Engineer: The target is a phage tail terminator family protein from Paenibacillus.

Target sequence: MPQVNFNDVRYAVHAALDAAFPDIEIMGEEIKQGLTPPCFFVRFLESEHMRLIGRRYMRYHPMVIRYYAVDQTNESMYRMAEDLTRILEWISISGALAKGTGIRFEIVDGVLHFFVEYNFHVIKTKEPETKMNHIKQEGRLK

Starting binder: DHFKVLFNAEYVAELTDKNGEKGVLLRYFDPDEIRFRFAPEDDPEDGEDLEEVTPEEAEEALKAAAQ

Structure prediction before any mutation:
């Protein structure tokens, strides 16, 4: 059972945005019909669970936050990018602080695209070797 | 399966330390500091008490690994 899954990371980002911008709706699905600014969309980019050496893995969680501003001005979008940089630098995931990395943004067709990653190293734990311990004890008795 | 999560520790490279042990170089983000640690392949303490590596040692190890 993984201790942190993709939705735990997603929920942590939602919580940070809700705390900082309680009046901005976070849309769960990208709606093909009209949007009602201001709003956020939060999406994973190409995520990865990569095995390293031994029992060690990396989990990569690159994300994009898209912001639809009411006025669609560069000034308001630059201001949001500064706010997101500050807010998303450290967030709480499952009760632990996680560093946002890879922070960058771009404006495409009047929409702010803000990029951040929450990547972490995981170690698969060993199962206890209770069976081996009992065998060793029996083999030593009289 | 159970996983121990090291938030703020990122993989940098697989390398071999000066004693010939295989492992991975990890980069840790503390609030105002980046630190490097070497995690050997056979790590019975699962990331507890890893040896800190200076930035200079990390750079030298990465150059050697790229050869």
């Amino acid at each position: 059972m993984p201790q942190v899954n993709f939705n735990d990371v997603r929920y942590a980002v939602h919580a940070a945005l809700d705390a900082a911008f309680p009046d901005i709706e976070i849309m769960g699905e990208e709606i093909k019909q009209g949007l009602t600014p201001p709003c956020f969309f939060v999406r994973f980019l190409e995520s990865e669970h990569m095995r390293l050496i031994g029992r060690r893995y990396m989990r990569y969680h690159p994300m994009v936050i898209r912001y639809y501003a009411v006025d669609q001005t560069n000034e308001s979008m630059y201001r949001m990018a500064e706010d997101l940089t500050r807010i998303l630098e450290w967030i709480s995931i499952s009760g632990a602080l996680a560093k946002g990395t890879g922070i960058r943004f771009e404006i495409v067709d009047g929409v702010l695209h803000f990029f951040v990653e929450y990547n972490f190293h995981v170690i698969k734990t060993k199962e206890p070797e209770t069976k081996m311990n009992h065998i060793k004890q029996e083999g030593r008795l009289k | 399966d159970h996983f121990k999560v090291l938030f703020n520790a990122e993989y940098v490279a697989e390398l071999t330390d000066k004693n010939g042990e295989k492992g991975v170089l990890l980069r840790y983000f503390d609030p105002d500091e980046i630190r490097f640690r070497f995690a050997p392949e056979d790590d019975p303490e699962d990331g507890e008490d890893l040896e800190e590596v200076t930035p200079e040692e990390a750079e030298e190890a990465l150059k050697a690994a790229a050869q």

Analyst: Every structure and outcome here comes from computation, not from an assay.

Engineer: Is binding predicted to be tighter or looser after L50I in the binder?

Analyst: Neither, really. This loop leucine has no steady contact with the target, and isoleucine only grazes target R56. The starting design remains the running best.

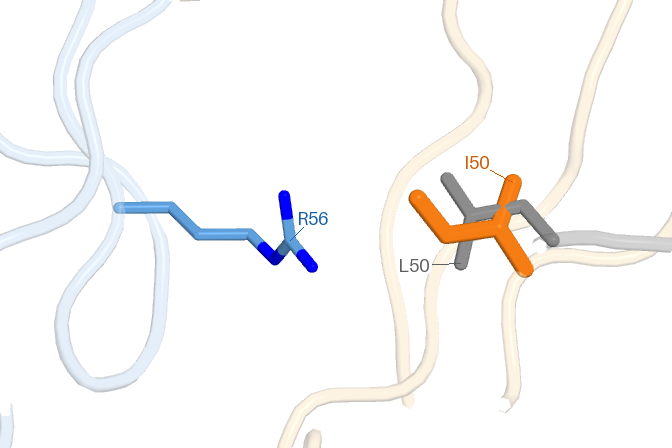
L50I near target R56, with the old side chain gray, the new one orange and target residues blue. In every panel, a dashed line is a polar contact in that particular model; a bond that most other predictions lack is treated as absent in the text.

Engineer: Is the modelled effect of D1Y+F3L+K4I+D46W on affinity positive, negative, or null?

Analyst: Negative, and the mutant can't be placed reliably on the target. In the running best, D1 and D46 form salt bridges with target K124 and R55, F3 rests against target H49, Y57, V122 and K124, and K4 pairs its backbone with target I123. Losing those acids could hurt, but no single mutation can be blamed.

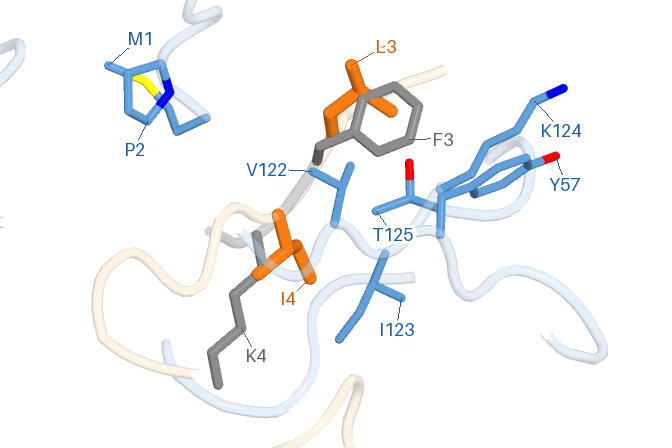
F3L and K4I with target Y57, V122, I123 and K124.

Engineer: Is predicted binding gained or reduced with D1E?

Analyst: Neither; it's about unchanged. Glutamate keeps both the packing and the salt bridge with target K124, so either acid seems to serve. D1 stays.

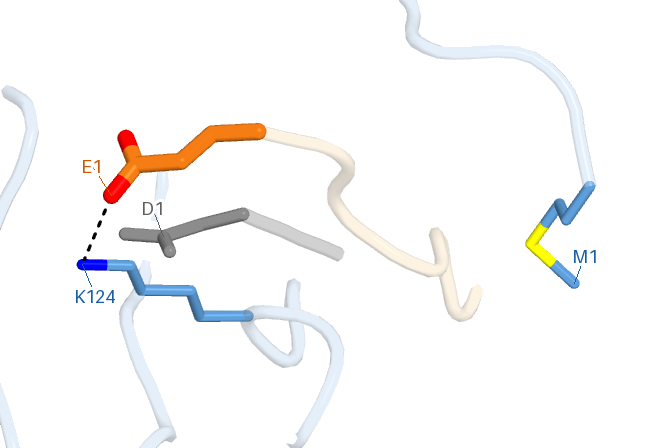
D1E with target M1 and K124.

Engineer: Should we expect tighter or looser binding after F3E+E10D+Y11R+F29N?

Analyst: Looser, with no trustworthy bound arrangement. Besides F3, this removes the ring of Y11, which lies on target M50, L52 and M58, and that of F29, which leans on target K99. Polar replacements plausibly cover those surfaces poorly, though the mutations can't be separated.

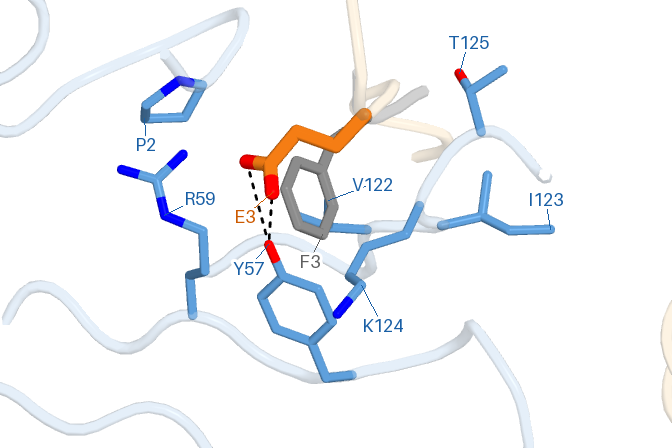
F3E with target Y57, R59, V122 and K124.

Engineer: What is the computed effect of K4H+F29M on affinity?

Analyst: Essentially null. H4 keeps the backbone hydrogen bond to target I123 and adds packing against it, while binder D46 loses touch with that residue. M29 leans on target K99 as phenylalanine does. Neither is kept.

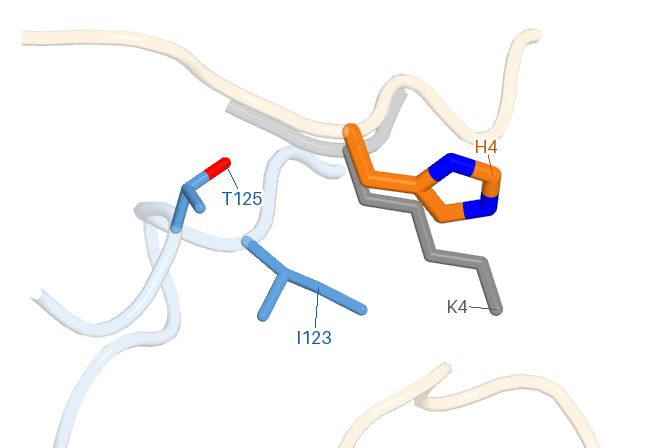
K4H with target I123 and T125.

Engineer: Does the prediction show binding gained or reduced with K4Q+A9W+E10I+D30E?

Analyst: Reduced, and where the mutant sits is uncertain. In the running best, E10 and D30 only brush the target, while K4 and A9 bond through their backbones to target I123 and H121. A bulky tryptophan might disturb that strand pairing, but that is a guess.

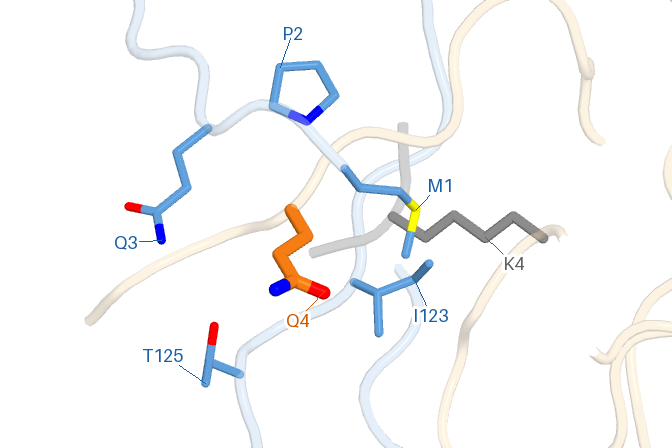
K4Q with target Q3, I123 and T125.

Engineer: Tighter or looser predicted binding after Y11W alone?

Analyst: Looser. Tyrosine on the binder's first strand covers target M50, L52 and M58, whereas tryptophan yields no dependable complex. The larger ring may not fit this hydrophobic patch.

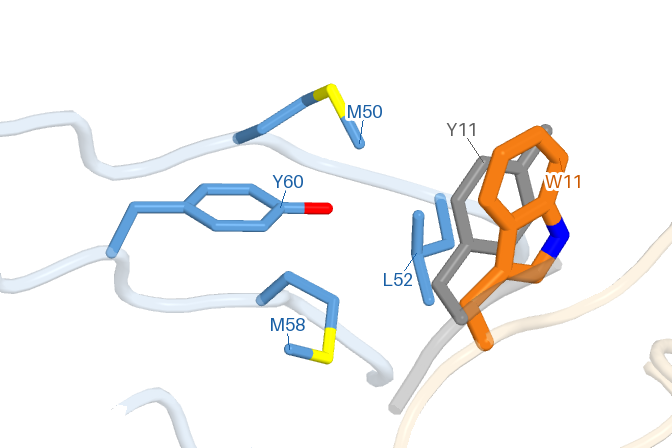
Y11W with target M50, L52, M58 and Y60.

Engineer: Is the expected effect of E10M+V24E on affinity positive, negative, or null?

Analyst: Negative, again without a reliable placement. E10 only skims target M58, T101 and N119, but V24, on the second strand, sits against target I53. A charge beside that nonpolar residue is a plausible cost, though E10M could contribute.

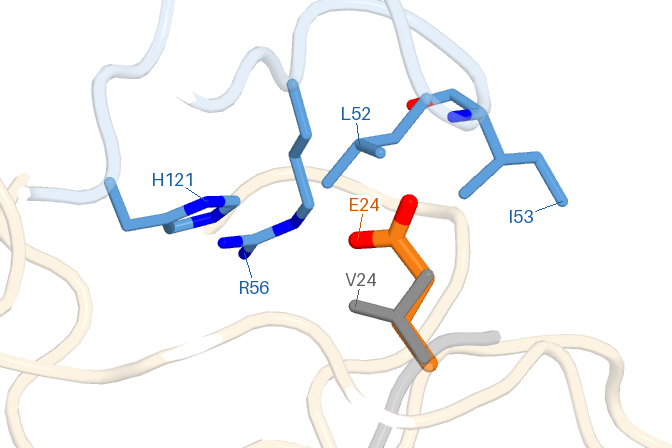
V24E, with the mutant laid onto the earlier design's pose, by target L52, I53, R56 and H121.

Engineer: Is modelled binding gained or reduced with F29Y+D30E?

Analyst: Gained. On the second strand, Y29 reaches target W90 and T101 as well as K99, while E30 grazes W90 just as aspartate does. Binder N8 gives up its contacts with target W90 and K99. The ring's wider coverage may help, but the mutations arrive together. Both enter the running best.

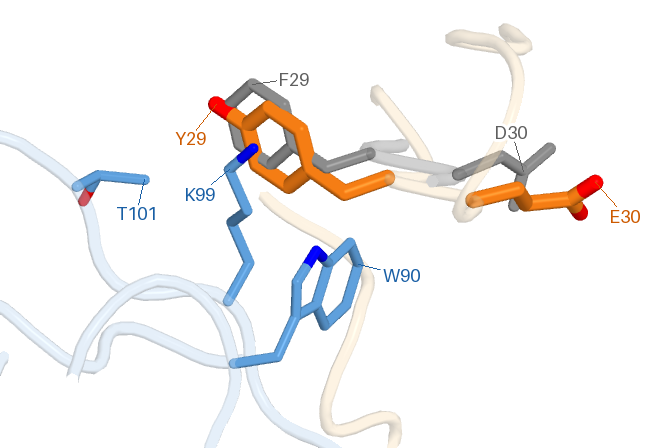
F29Y and D30E with target W90, K99 and T101.

Engineer: Is binding computed to be tighter or looser after F7G?

Analyst: Much tighter. Phenylalanine on the first strand nestles among target V4, I93, A96, A98 and F120. Glycine gives that up but makes a backbone hydrogen bond to target H121, which binder A9 relinquishes. Binder L6 gains packing on target I123, and N8 touches target A98 and bonds to K99's backbone again. I infer that dropping the ring lets the strand settle better against the target's strand. G7 joins the running best.

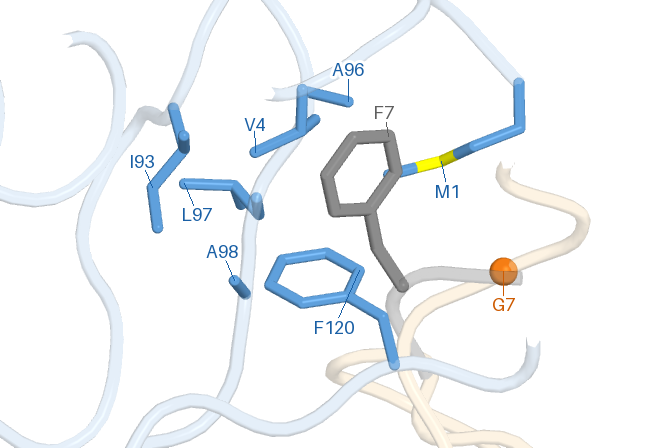
F7G with target V4, I93, A96, A98 and F120.

Engineer: What is the predicted effect of H2N+F3A+G7P+Y29F on affinity?

Analyst: Strongly negative. N2 and F29 keep their predecessors' contacts, but A3 loses the ring's packing on target H49, Y57, V122 and K124. P7 touches target M1, A96, A98 and F120 and bonds to K99's backbone instead of H121's, and the L6 and N8 gains vanish. Proline lacks a backbone NH, so it may spoil the pairing, although F3A is also suspect.

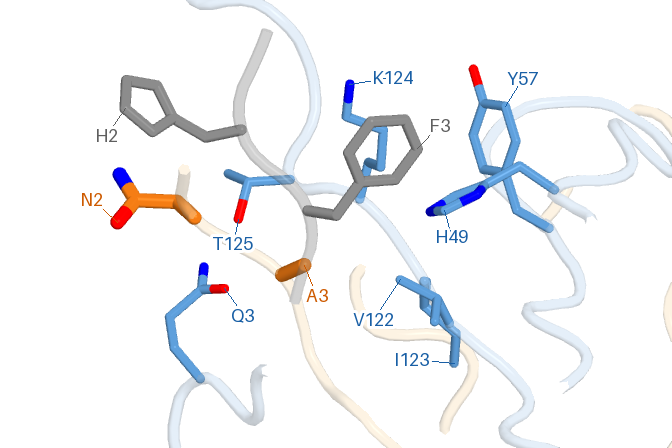
F3A and H2N with target H49, Y57, V122, K124 and T125.

Engineer: Is expected binding gained or reduced with L26A+L50K?

Analyst: Greatly reduced. L26, on the second strand, presses against target H121, which alanine hardly reaches. K50 loses leucine's faint contacts with target R56 and H121, and brings positive charge to a position near that arginine. Lost packing, repulsion or both could be responsible.

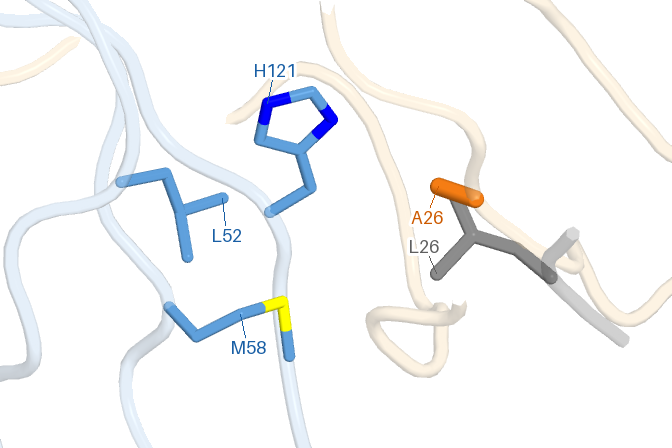
L26A with target L52, M58 and H121.

Engineer: Tighter or looser in the prediction after L50I, now on this running best?

Analyst: Neither, really. Both side chains just brush target R56 and H121, so the shape change seems immaterial. L50 stays.

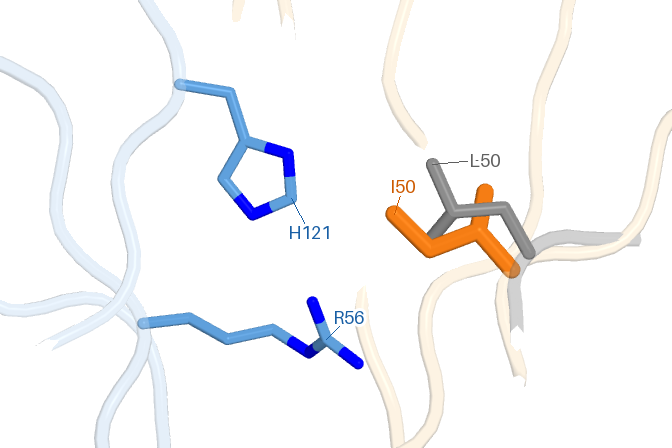
L50I with target R56 and H121.

Engineer: Is the modelled effect of P31G on affinity positive, negative, or null?

Analyst: About null. The loop proline rests on target W90 and L97, while glycine only skims L97. Binder E10 and Y28 pick up packing with target T101 and H121, which may compensate. P31 is retained.

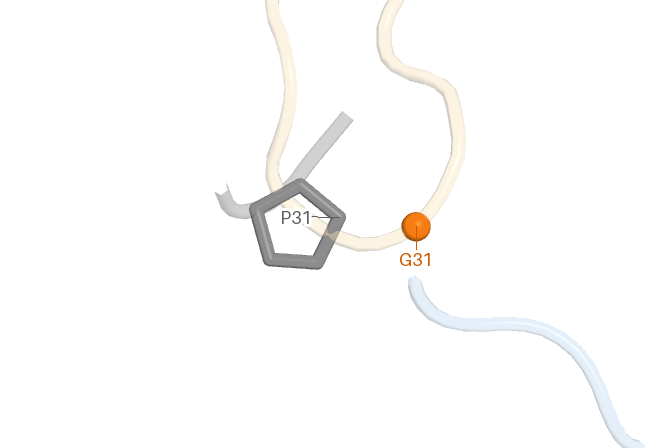
P31G, with the old binder laid onto the new pose and no target residue close enough to draw.

Engineer: Is computed binding gained or reduced with Y29F alone?

Analyst: Neither; it's about unchanged. Phenylalanine now covers target W90, K99 and T101 just as tyrosine does. The hydroxyl looks dispensable here, which cautions against crediting it for the F29Y+D30E gain. Y29 stays.

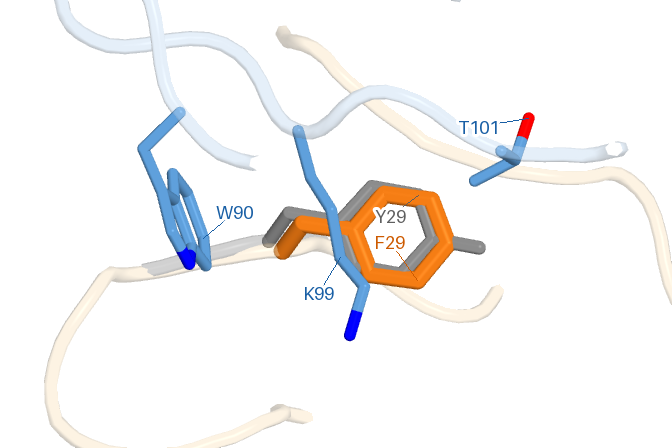
Y29F with target W90, K99 and T101.

Engineer: Is binding predicted to be tighter or looser after Y11A+E41D?

Analyst: Looser. A11 keeps target L52 but loses M50 and M58. D41 still meets target I53, though binder E14 no longer does, and salt bridges to target R55 and R56 reshuffle. The uncovered methionines are a likely cost, but Y11A isn't isolated.

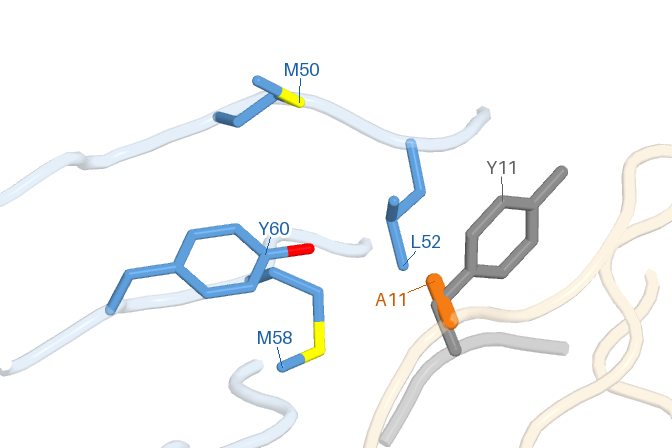
Y11A with target M50, L52, M58 and Y60.

Engineer: And the expected effect of Y11R on affinity?

Analyst: Negative. Arginine likewise holds only target L52, and binder E14, V24 and A39 lose packing with target I53, L52 and R56, respectively. Taken with tryptophan and alanine, this suggests the patch prefers a ring of tyrosine's size.

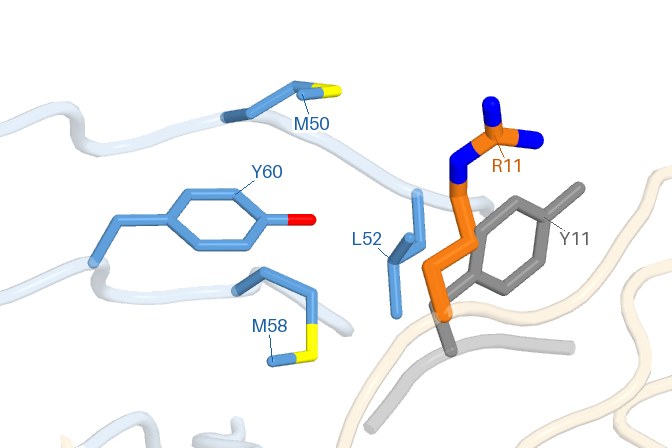
Y11R with target M50, L52, M58 and Y60.

Engineer: Is predicted binding gained or reduced with F3I+D49S+L50I+A65L?

Analyst: Gained. I3 keeps target V122, lets go of H49, Y57 and K124, and makes a backbone hydrogen bond to target Q3. Binder D46 adds packing on target T125. S49 in a loop and L65 in the helix have no steady target contact, and I50 stays peripheral. Isoleucine suits strands, but the contacts don't settle which mutation helps. All are carried forward.

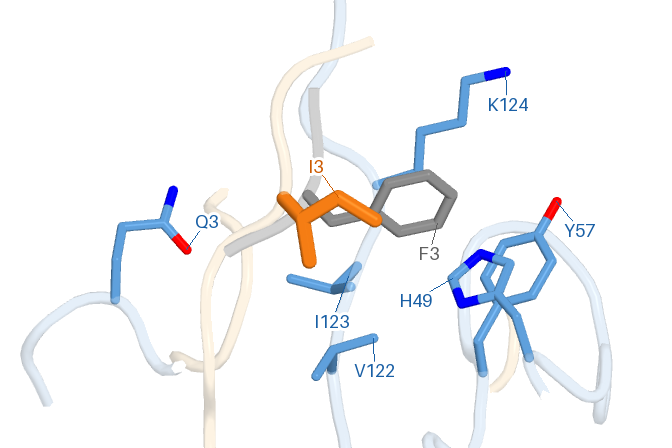
F3I with target Q3, H49, Y57, V122 and K124.

Engineer: Which design is best overall?

Analyst: That last mutant, F3I+F7G+F29Y+D30E+D49S+L50I+A65L relative to the start. It is predicted to bind far better, with a confidently modelled interface.

Final sequence: DHIKVLGNAEYVAELTDKNGEKGVLLRYYEPDEIRFRFAPEDDPEDGESIEEVTPEEAEEALKALAQ

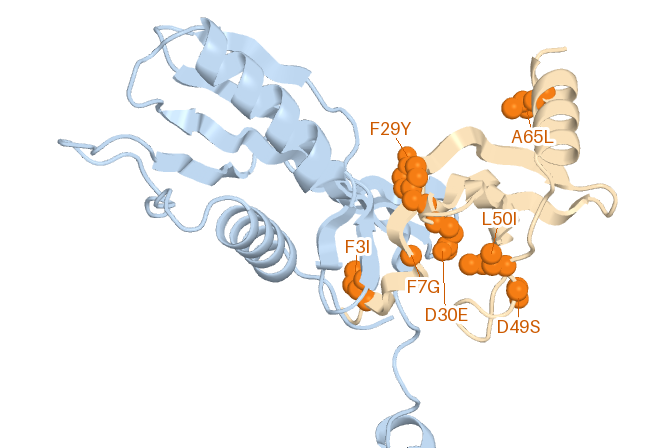
The final complex, with the target pale blue, the binder pale orange and side chains that differ from the start as orange spheres.

Engineer: What does this target want from a binder?

Analyst: The predictions favor a binder strand, roughly positions 2 to 9, pairing its backbone along target N119 to T125. Glycine at 7 gives the clearest single gain, despite phenylalanine's apparently good packing there. Hydrophobic residues at 3, 5 and 6 lie against target V122 and its neighbours, and position 3 needn't be aromatic.

Around that strand, they favor tyrosine at 11 over target L52 and M58, valine at 24 by target I53, and leucine at 26 against target H121. Either tyrosine or phenylalanine suits 29, across target W90, K99 and T101. Acids at 1, 43 and 46 meet target K124, R56 and R55.

They disfavor tryptophan or arginine at 11. With less certainty, since these come only in combinations, they argue against proline at 7, alanine at 3, 11 or 26, glutamate at 24 and lysine at 50.